The starting design is a 113-residue nanobody (VHH) modelled against the head-tail adaptor of Roseibium alexandrii. It lies against strands and loops of the target, using a patch of framework as well as all three CDRs. Every structure and binding effect here is inferred by computation, and none has been observed in an experiment.

Target sequence: MLDVSLAVGALAKTVVLKTRDAGEYDQNGNWIAGAETSQNIQATVQPMRGRQLEDLPEGIRTEAKWLIWSRWDLAVDDHIETGGETYRVMYVWPREEGGFTRGVLGLTS

Starting nanobody: QVQLVESGGGLVQPGRSLRLSCAASGYDFFGYRMAWYRQAPGKQRELVASITVYRPPTYADSVKGRFTISRDNGKNTVYLQMNSLKPEDTAVYYCNVDDPRYWGQGTQVTVSS

Numbering runs sequentially along each chain, with no antibody scheme. In CDR1, Phe30 rests on target Val92, Trp93 and Pro94, Gly31 and Tyr32 meet target Val76, and Arg33 reaches target Arg20 and Ala22. In CDR2, Tyr54 and Arg55 gather around target Asp73. CDR3 and the framework cover the target stretch from Ala22 to Trp31. Each mutant is built on the incumbent, meaning the best design so far, and all edits are to the nanobody.

The tyrosine 32 to glycine mutant, assessed against the target, shows a large predicted loss in affinity. Tyr32 lies against target Val76, and with glycine there the nanobody has no reliable placement. The likely cost is the lost cover over a hydrophobic side chain, perhaps along with a floppier CDR1.

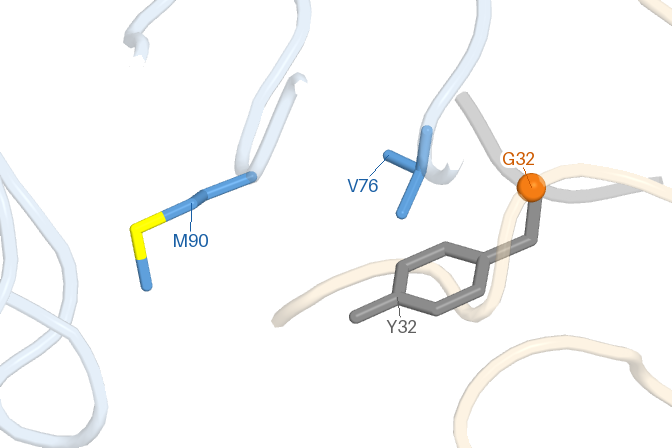
Tyrosine 32 to glycine, overlaid on the earlier pose, with the old side chain in gray, the new residue in orange, and target Val76 and Met90 in blue. Only one of the repeated predictions is pictured each time, with dashes for its possible hydrogen bonds; the text follows the consensus of the predictions, so the two can differ.

Relative to the incumbent, tyrosine 54 to glycine is expected to bind far worse. The tyrosine touches target Asp73 and Arg95 and hydrogen bonds to the Arg95 backbone, while glycine holds on to nothing. The pose shifts and binder Phe30 leaves target Val92, Trp93 and Pro94, which suggests that a side chain at 54 helps keep CDR1 seated.

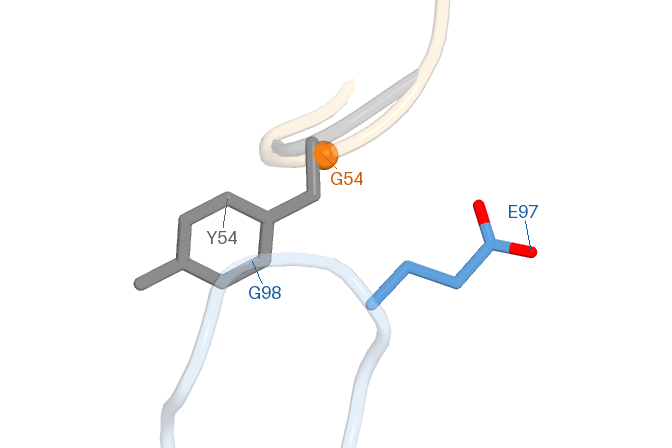
Tyrosine 54 to glycine, with the old binder overlaid on the new pose near target Glu97 and Gly98.

Binding-wise, the aspartate 99 to isoleucine mutant is predicted to be about unchanged. Asp99 hydrogen bonds to the backbone of target Gly23 and touches target Trp31, whereas isoleucine leans on target Asp77. Binder Arg101 replaces Pro100 against Trp31, and binder Asp98 no longer sits close to the like-charged Asp77. These gains and losses may cancel, and the edit is not kept.

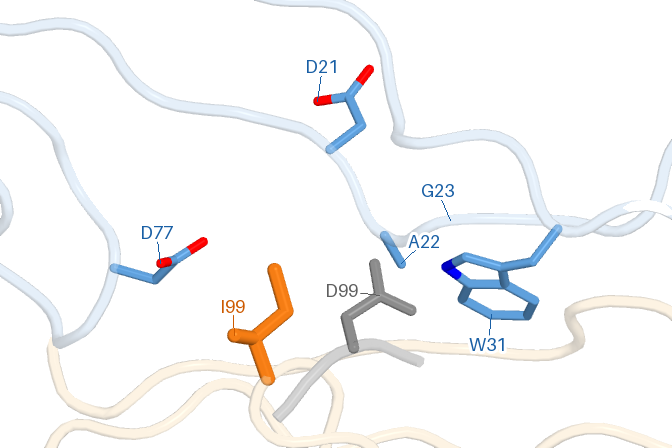
Aspartate 99 to isoleucine, with target Gly23, Trp31 and Asp77.

Against the incumbent, phenylalanine 30 to tyrosine greatly weakens the modelled association. The phenyl ring sits on target Val92, Trp93 and Pro94, but the mutant cannot be placed with confidence. A hydroxyl can be costly to bury against a nonpolar patch, and this particular background may not accommodate it.

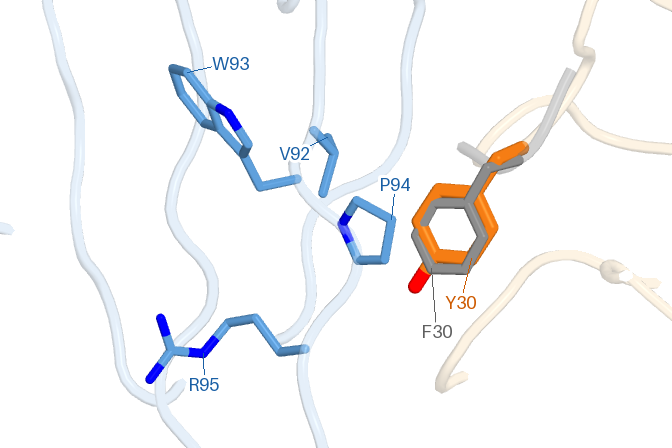
Phenylalanine 30 to tyrosine, beside target Val92, Trp93, Pro94 and Arg95.

The tyrosine 54 to lysine mutant shows essentially no change in computed affinity. Lysine keeps the contact with target Asp73 and trades the Arg95 interactions for a salt bridge to target Glu96. Given the glycine result, the position seems to need reach more than an aromatic ring. The starting design remains the incumbent.

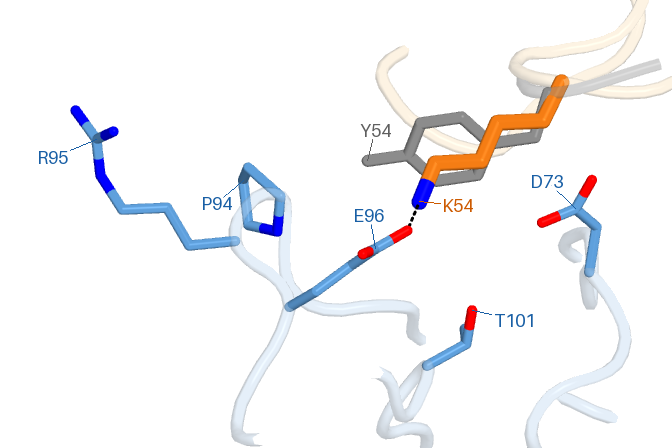
Tyrosine 54 to lysine, with target Asp73, Arg95 and Glu96.

Compared with the incumbent, glycine 31 to leucine is predicted to bind much worse. Gly31 makes a backbone-to-backbone hydrogen bond with target Val76, and the leucine mutant finds no dependable pose. Two main chains that close probably leave little room for a side chain.

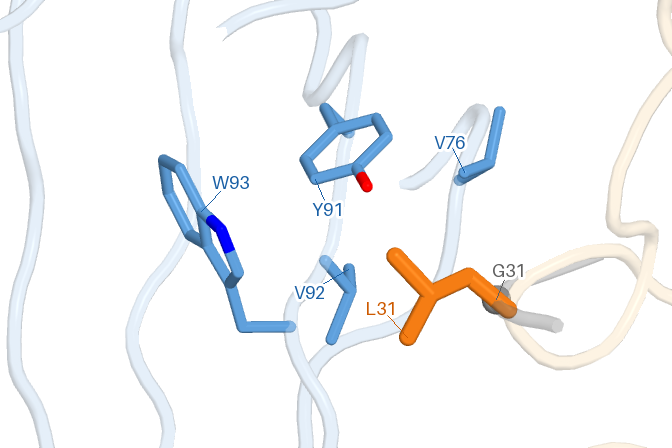
Glycine 31 to leucine, overlaid on the earlier pose near target Val76, Tyr91, Val92 and Trp93.

In predicted binding, the arginine 55 to serine mutant is severely impaired. Arg55 both hydrogen bonds to the backbone of target Asp73 and forms a salt bridge with target Asp78. Serine is short and neutral, so it presumably cannot do either job, and no convincing complex emerges.

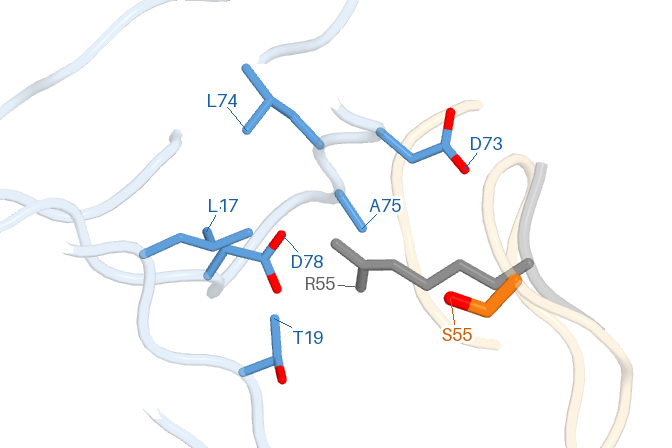
Arginine 55 to serine, overlaid on the earlier pose near target Asp73, Leu74, Ala75 and Asp78.

Together, phenylalanine 30 to tyrosine and aspartate 99 to glutamate sharply weaken the computed association. The original residues touch the target's Val92 to Pro94 patch and its Gly23 and Trp31, respectively, while the double mutant's placement is uncertain. Tyr30 alone already does this much harm in the same background, so we learn little about glutamate.

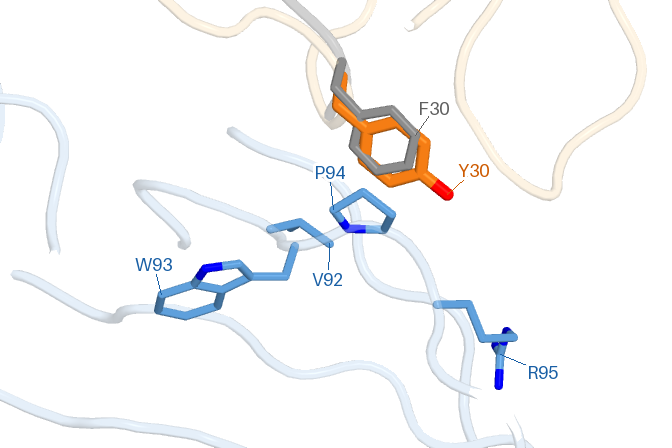
Phenylalanine 30 to tyrosine in the double mutant, with target Val92, Trp93, Pro94 and Arg95.

The aspartate 28 to asparagine mutant gives a predicted gain in affinity and becomes the incumbent. Neither residue makes a lasting contact with the target, so the contacts don't explain it. One possibility is that shedding a negative charge helps near a target surface rich in acidic residues.

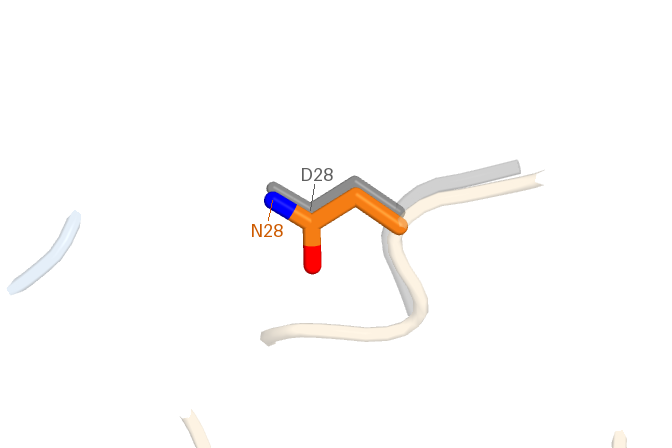
Aspartate 28 to asparagine, with no target residue close enough to be drawn.

Relative to this new incumbent, glycine 31 to valine is expected to bind far worse. Where glycine pairs its backbone with target Val76, valine leaves the pose unresolved. As with leucine, crowding is a plausible cause, though the loop may also need a backbone shape that only glycine adopts easily.

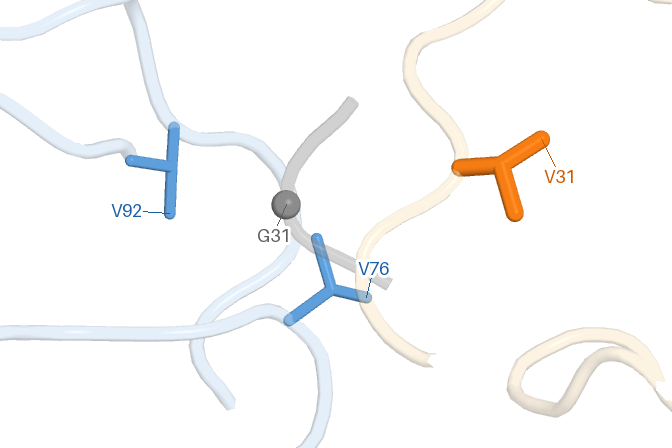
Glycine 31 to valine, overlaid on the earlier pose near target Val76 and Val92.

With phenylalanine 30 to tyrosine plus proline 57 to threonine, predicted binding is improved, and both edits join Asn28 in the incumbent. Tyr30 rests on target Val92, Trp93 and Pro94 just as phenylalanine does, and binder position 57 has no steady partner before or after. Elsewhere, binder Asp99 gains a salt bridge to target Arg20, binder Arg33 now sits near that same positive charge, and binder Tyr54 loses its hydrogen bond to target Arg95.

Tyr30 fares badly in both earlier mutants, so its effect appears to depend on context. Replacing the proline might let the nanobody settle differently, but Asn28 is also new since those attempts, and no mutant tests Thr57 alone. Neither edit can take the credit by itself.

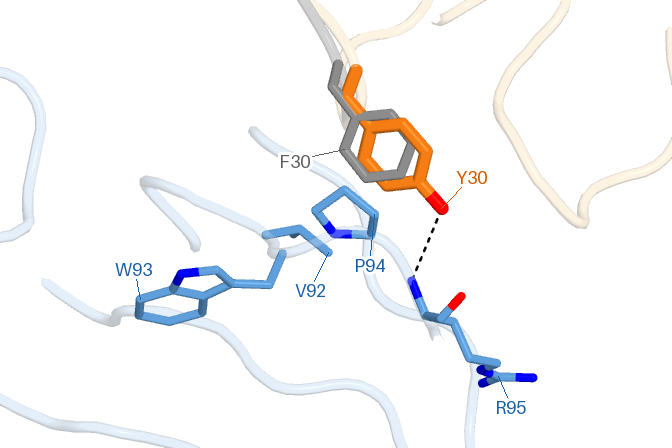
Phenylalanine 30 to tyrosine in the mutant that also carries Thr57, with target Val92, Trp93, Pro94 and Arg95.

The aspartate 99 to tryptophan mutant shows a large loss in computed affinity. Aspartate's contacts with target Arg20, Gly23 and Trp31 give way to an indole lying on target Asp77 and Arg88, and binder Pro100 comes off Trp31. Since isoleucine is tolerated in the starting design, the difference may be tryptophan's bulk, or that there is now a salt bridge to lose.

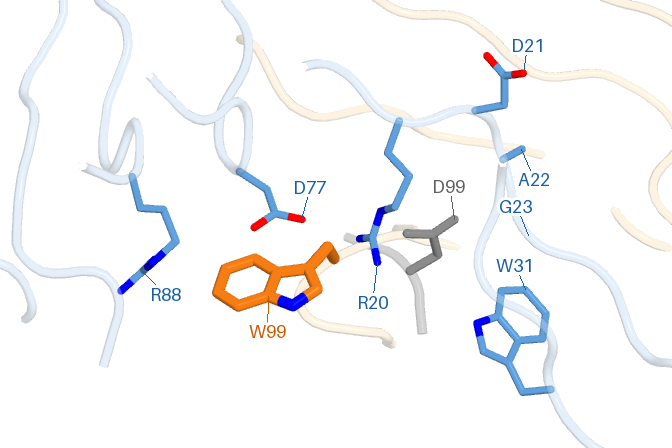
Aspartate 99 to tryptophan, with target Arg20, Gly23, Trp31, Asp77 and Arg88.

Next to the incumbent, glycine 31 to glutamate is predicted to bind much worse. The model again has no trustworthy pose in place of the backbone pairing with target Val76. A charged side chain does as poorly as the two hydrophobic ones, which points to space or backbone geometry as the constraint.

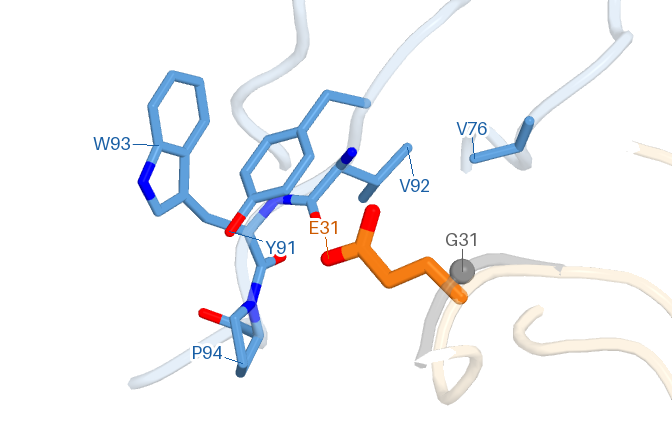
Glycine 31 to glutamate, overlaid on the earlier pose near target Val76 and Tyr91 through Pro94.

Binding-wise, the tyrosine 32 to phenylalanine mutant is modelled as impaired. The ring still lies on target Val76, and binder Arg33 even gains a hydrogen bond to the backbone of target Asp21. The hydroxyl seems to contribute something, but the contacts don't show what.

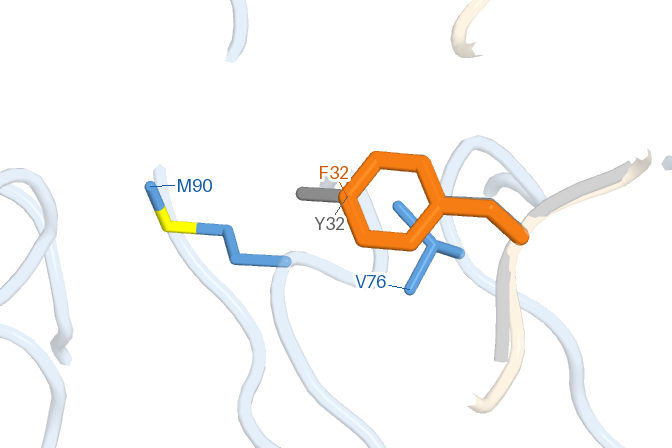
Tyrosine 32 to phenylalanine, with target Val76 and Met90.

Relative to the incumbent, tyrosine 32 to arginine greatly weakens the predicted association. The ring on target Val76 is replaced by a flexible, charged chain, and the nanobody no longer settles clearly on the target. Arginine is probably a poor cover for this nonpolar spot.

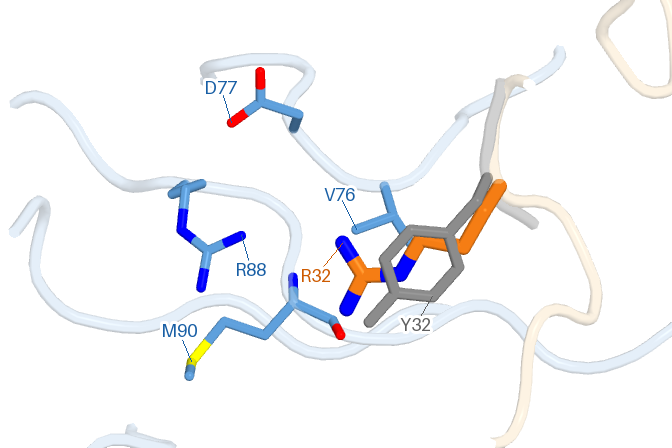
Tyrosine 32 to arginine, overlaid on the earlier pose near target Val76, Asp77, Arg88 and Met90.

The tyrosine 32 to leucine mutant comes out with a large predicted loss in affinity. Leucine looks like a reasonable partner for target Val76, yet it yields no reliable pose. Because phenylalanine preserves that contact, a flat aromatic ring appears to matter beyond simple hydrophobicity.

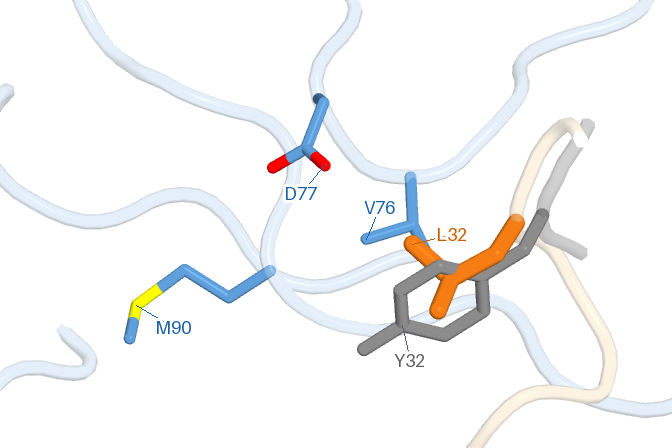
Tyrosine 32 to leucine, with target Val76, Asp77 and Met90.

Compared with the incumbent, arginine 33 to glutamate plus tyrosine 54 to glutamine is expected to bind far worse. Arg33 hydrogen bonds to the backbone of target Arg20 and touches target Ala22, while Tyr54 lies on target Asp73 and Arg95. The double mutant has no well-defined placement. Glutamate might seem a good match for the charge on Arg20, but its carboxylate cannot donate that hydrogen bond. Either edit, or both, could be responsible.

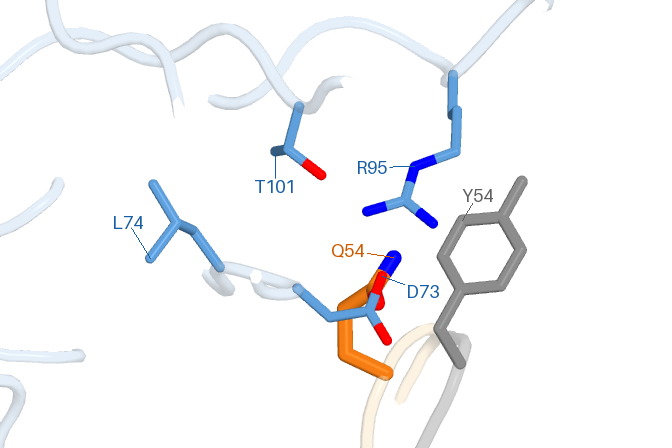
Tyrosine 54 to glutamine in the double mutant, overlaid on the earlier pose near target Asp73, Leu74, Arg95 and Thr101.

In computed binding, the tyrosine 27 to leucine mutant is impaired. In the incumbent, Tyr27 rests against the target's Pro57, and leucine keeps no regular contact. Binder Asn28 picks up target Tyr91 and binder Tyr54 regains its hydrogen bond to target Arg95, but these apparently do not make up for the missing ring.

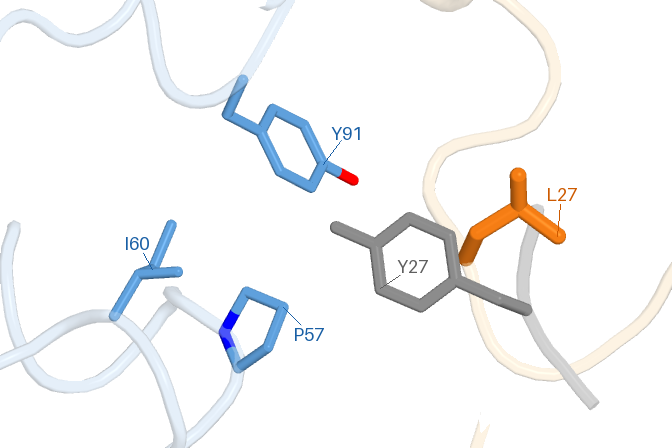
Tyrosine 27 to leucine, with target Pro57, Ile60 and Tyr91.

Combining tyrosine 32 to alanine with arginine 33 to threonine drastically weakens the modelled association. This removes the side chains that meet target Val76, Arg20 and Ala22, and leaves the pose in doubt. The other edits at 32 suggest that losing the ring could be enough, so the share due to position 33 is unknown.

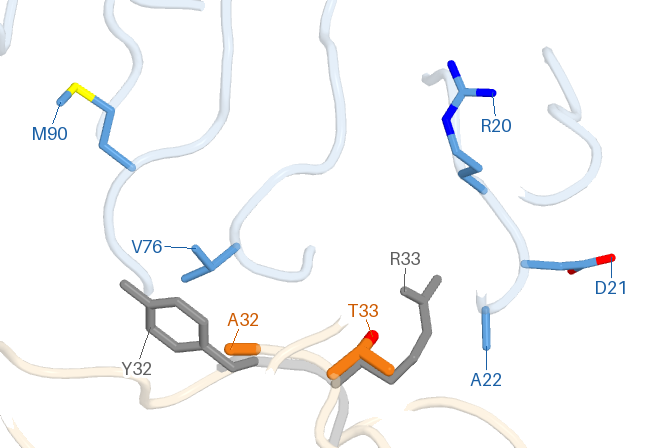
Tyrosine 32 to alanine and arginine 33 to threonine, with target Arg20, Asp21, Ala22, Val76 and Met90.

The best design overall carries aspartate 28 to asparagine, phenylalanine 30 to tyrosine and proline 57 to threonine. It is predicted to bind far better than the start, and its interface is modelled with confidence.

Final nanobody: QVQLVESGGGLVQPGRSLRLSCAASGYNFYGYRMAWYRQAPGKQRELVASITVYRPTTYADSVKGRFTISRDNGKNTVYLQMNSLKPEDTAVYYCNVDDPRYWGQGTQVTVSS

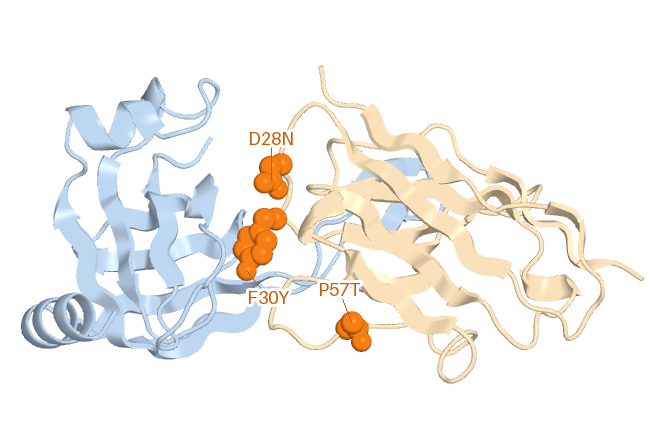
The whole final complex, with the target in pale blue, the binder in pale orange and the side chains that differ from the start as orange spheres.

For this target, the predictions favor a CDR1 that fits closely around target Val76, with glycine at 31 for the backbone pairing and an aromatic ring at 32, preferably tyrosine. They also favor Tyr27 against target Pro57 and a ring at 30 on target Val92, Trp93 and Pro94. Tyrosine at 30 does well only in the company of binder Asn28 and Thr57, so those are best carried together. Asparagine is preferred to aspartate at 28 even without a direct contact.

In CDR2, the models favor Arg55 paired with target Asp78, and a long side chain at 54 that reaches target Asp73, where tyrosine and lysine do about equally well in the starting design. In CDR3, Asp99 serves target Arg20, Gly23 and Trp31, though isoleucine is tolerated in the starting design. Binder Arg33 is sensible to keep but is never edited alone, and the framework contacts around target Tyr25 and Trp31 are untested. The predictions argue against adding a side chain at 31, removing the ring at 27 or 32, cutting 54 or 55 down to a small residue, and putting something as bulky as tryptophan at 99.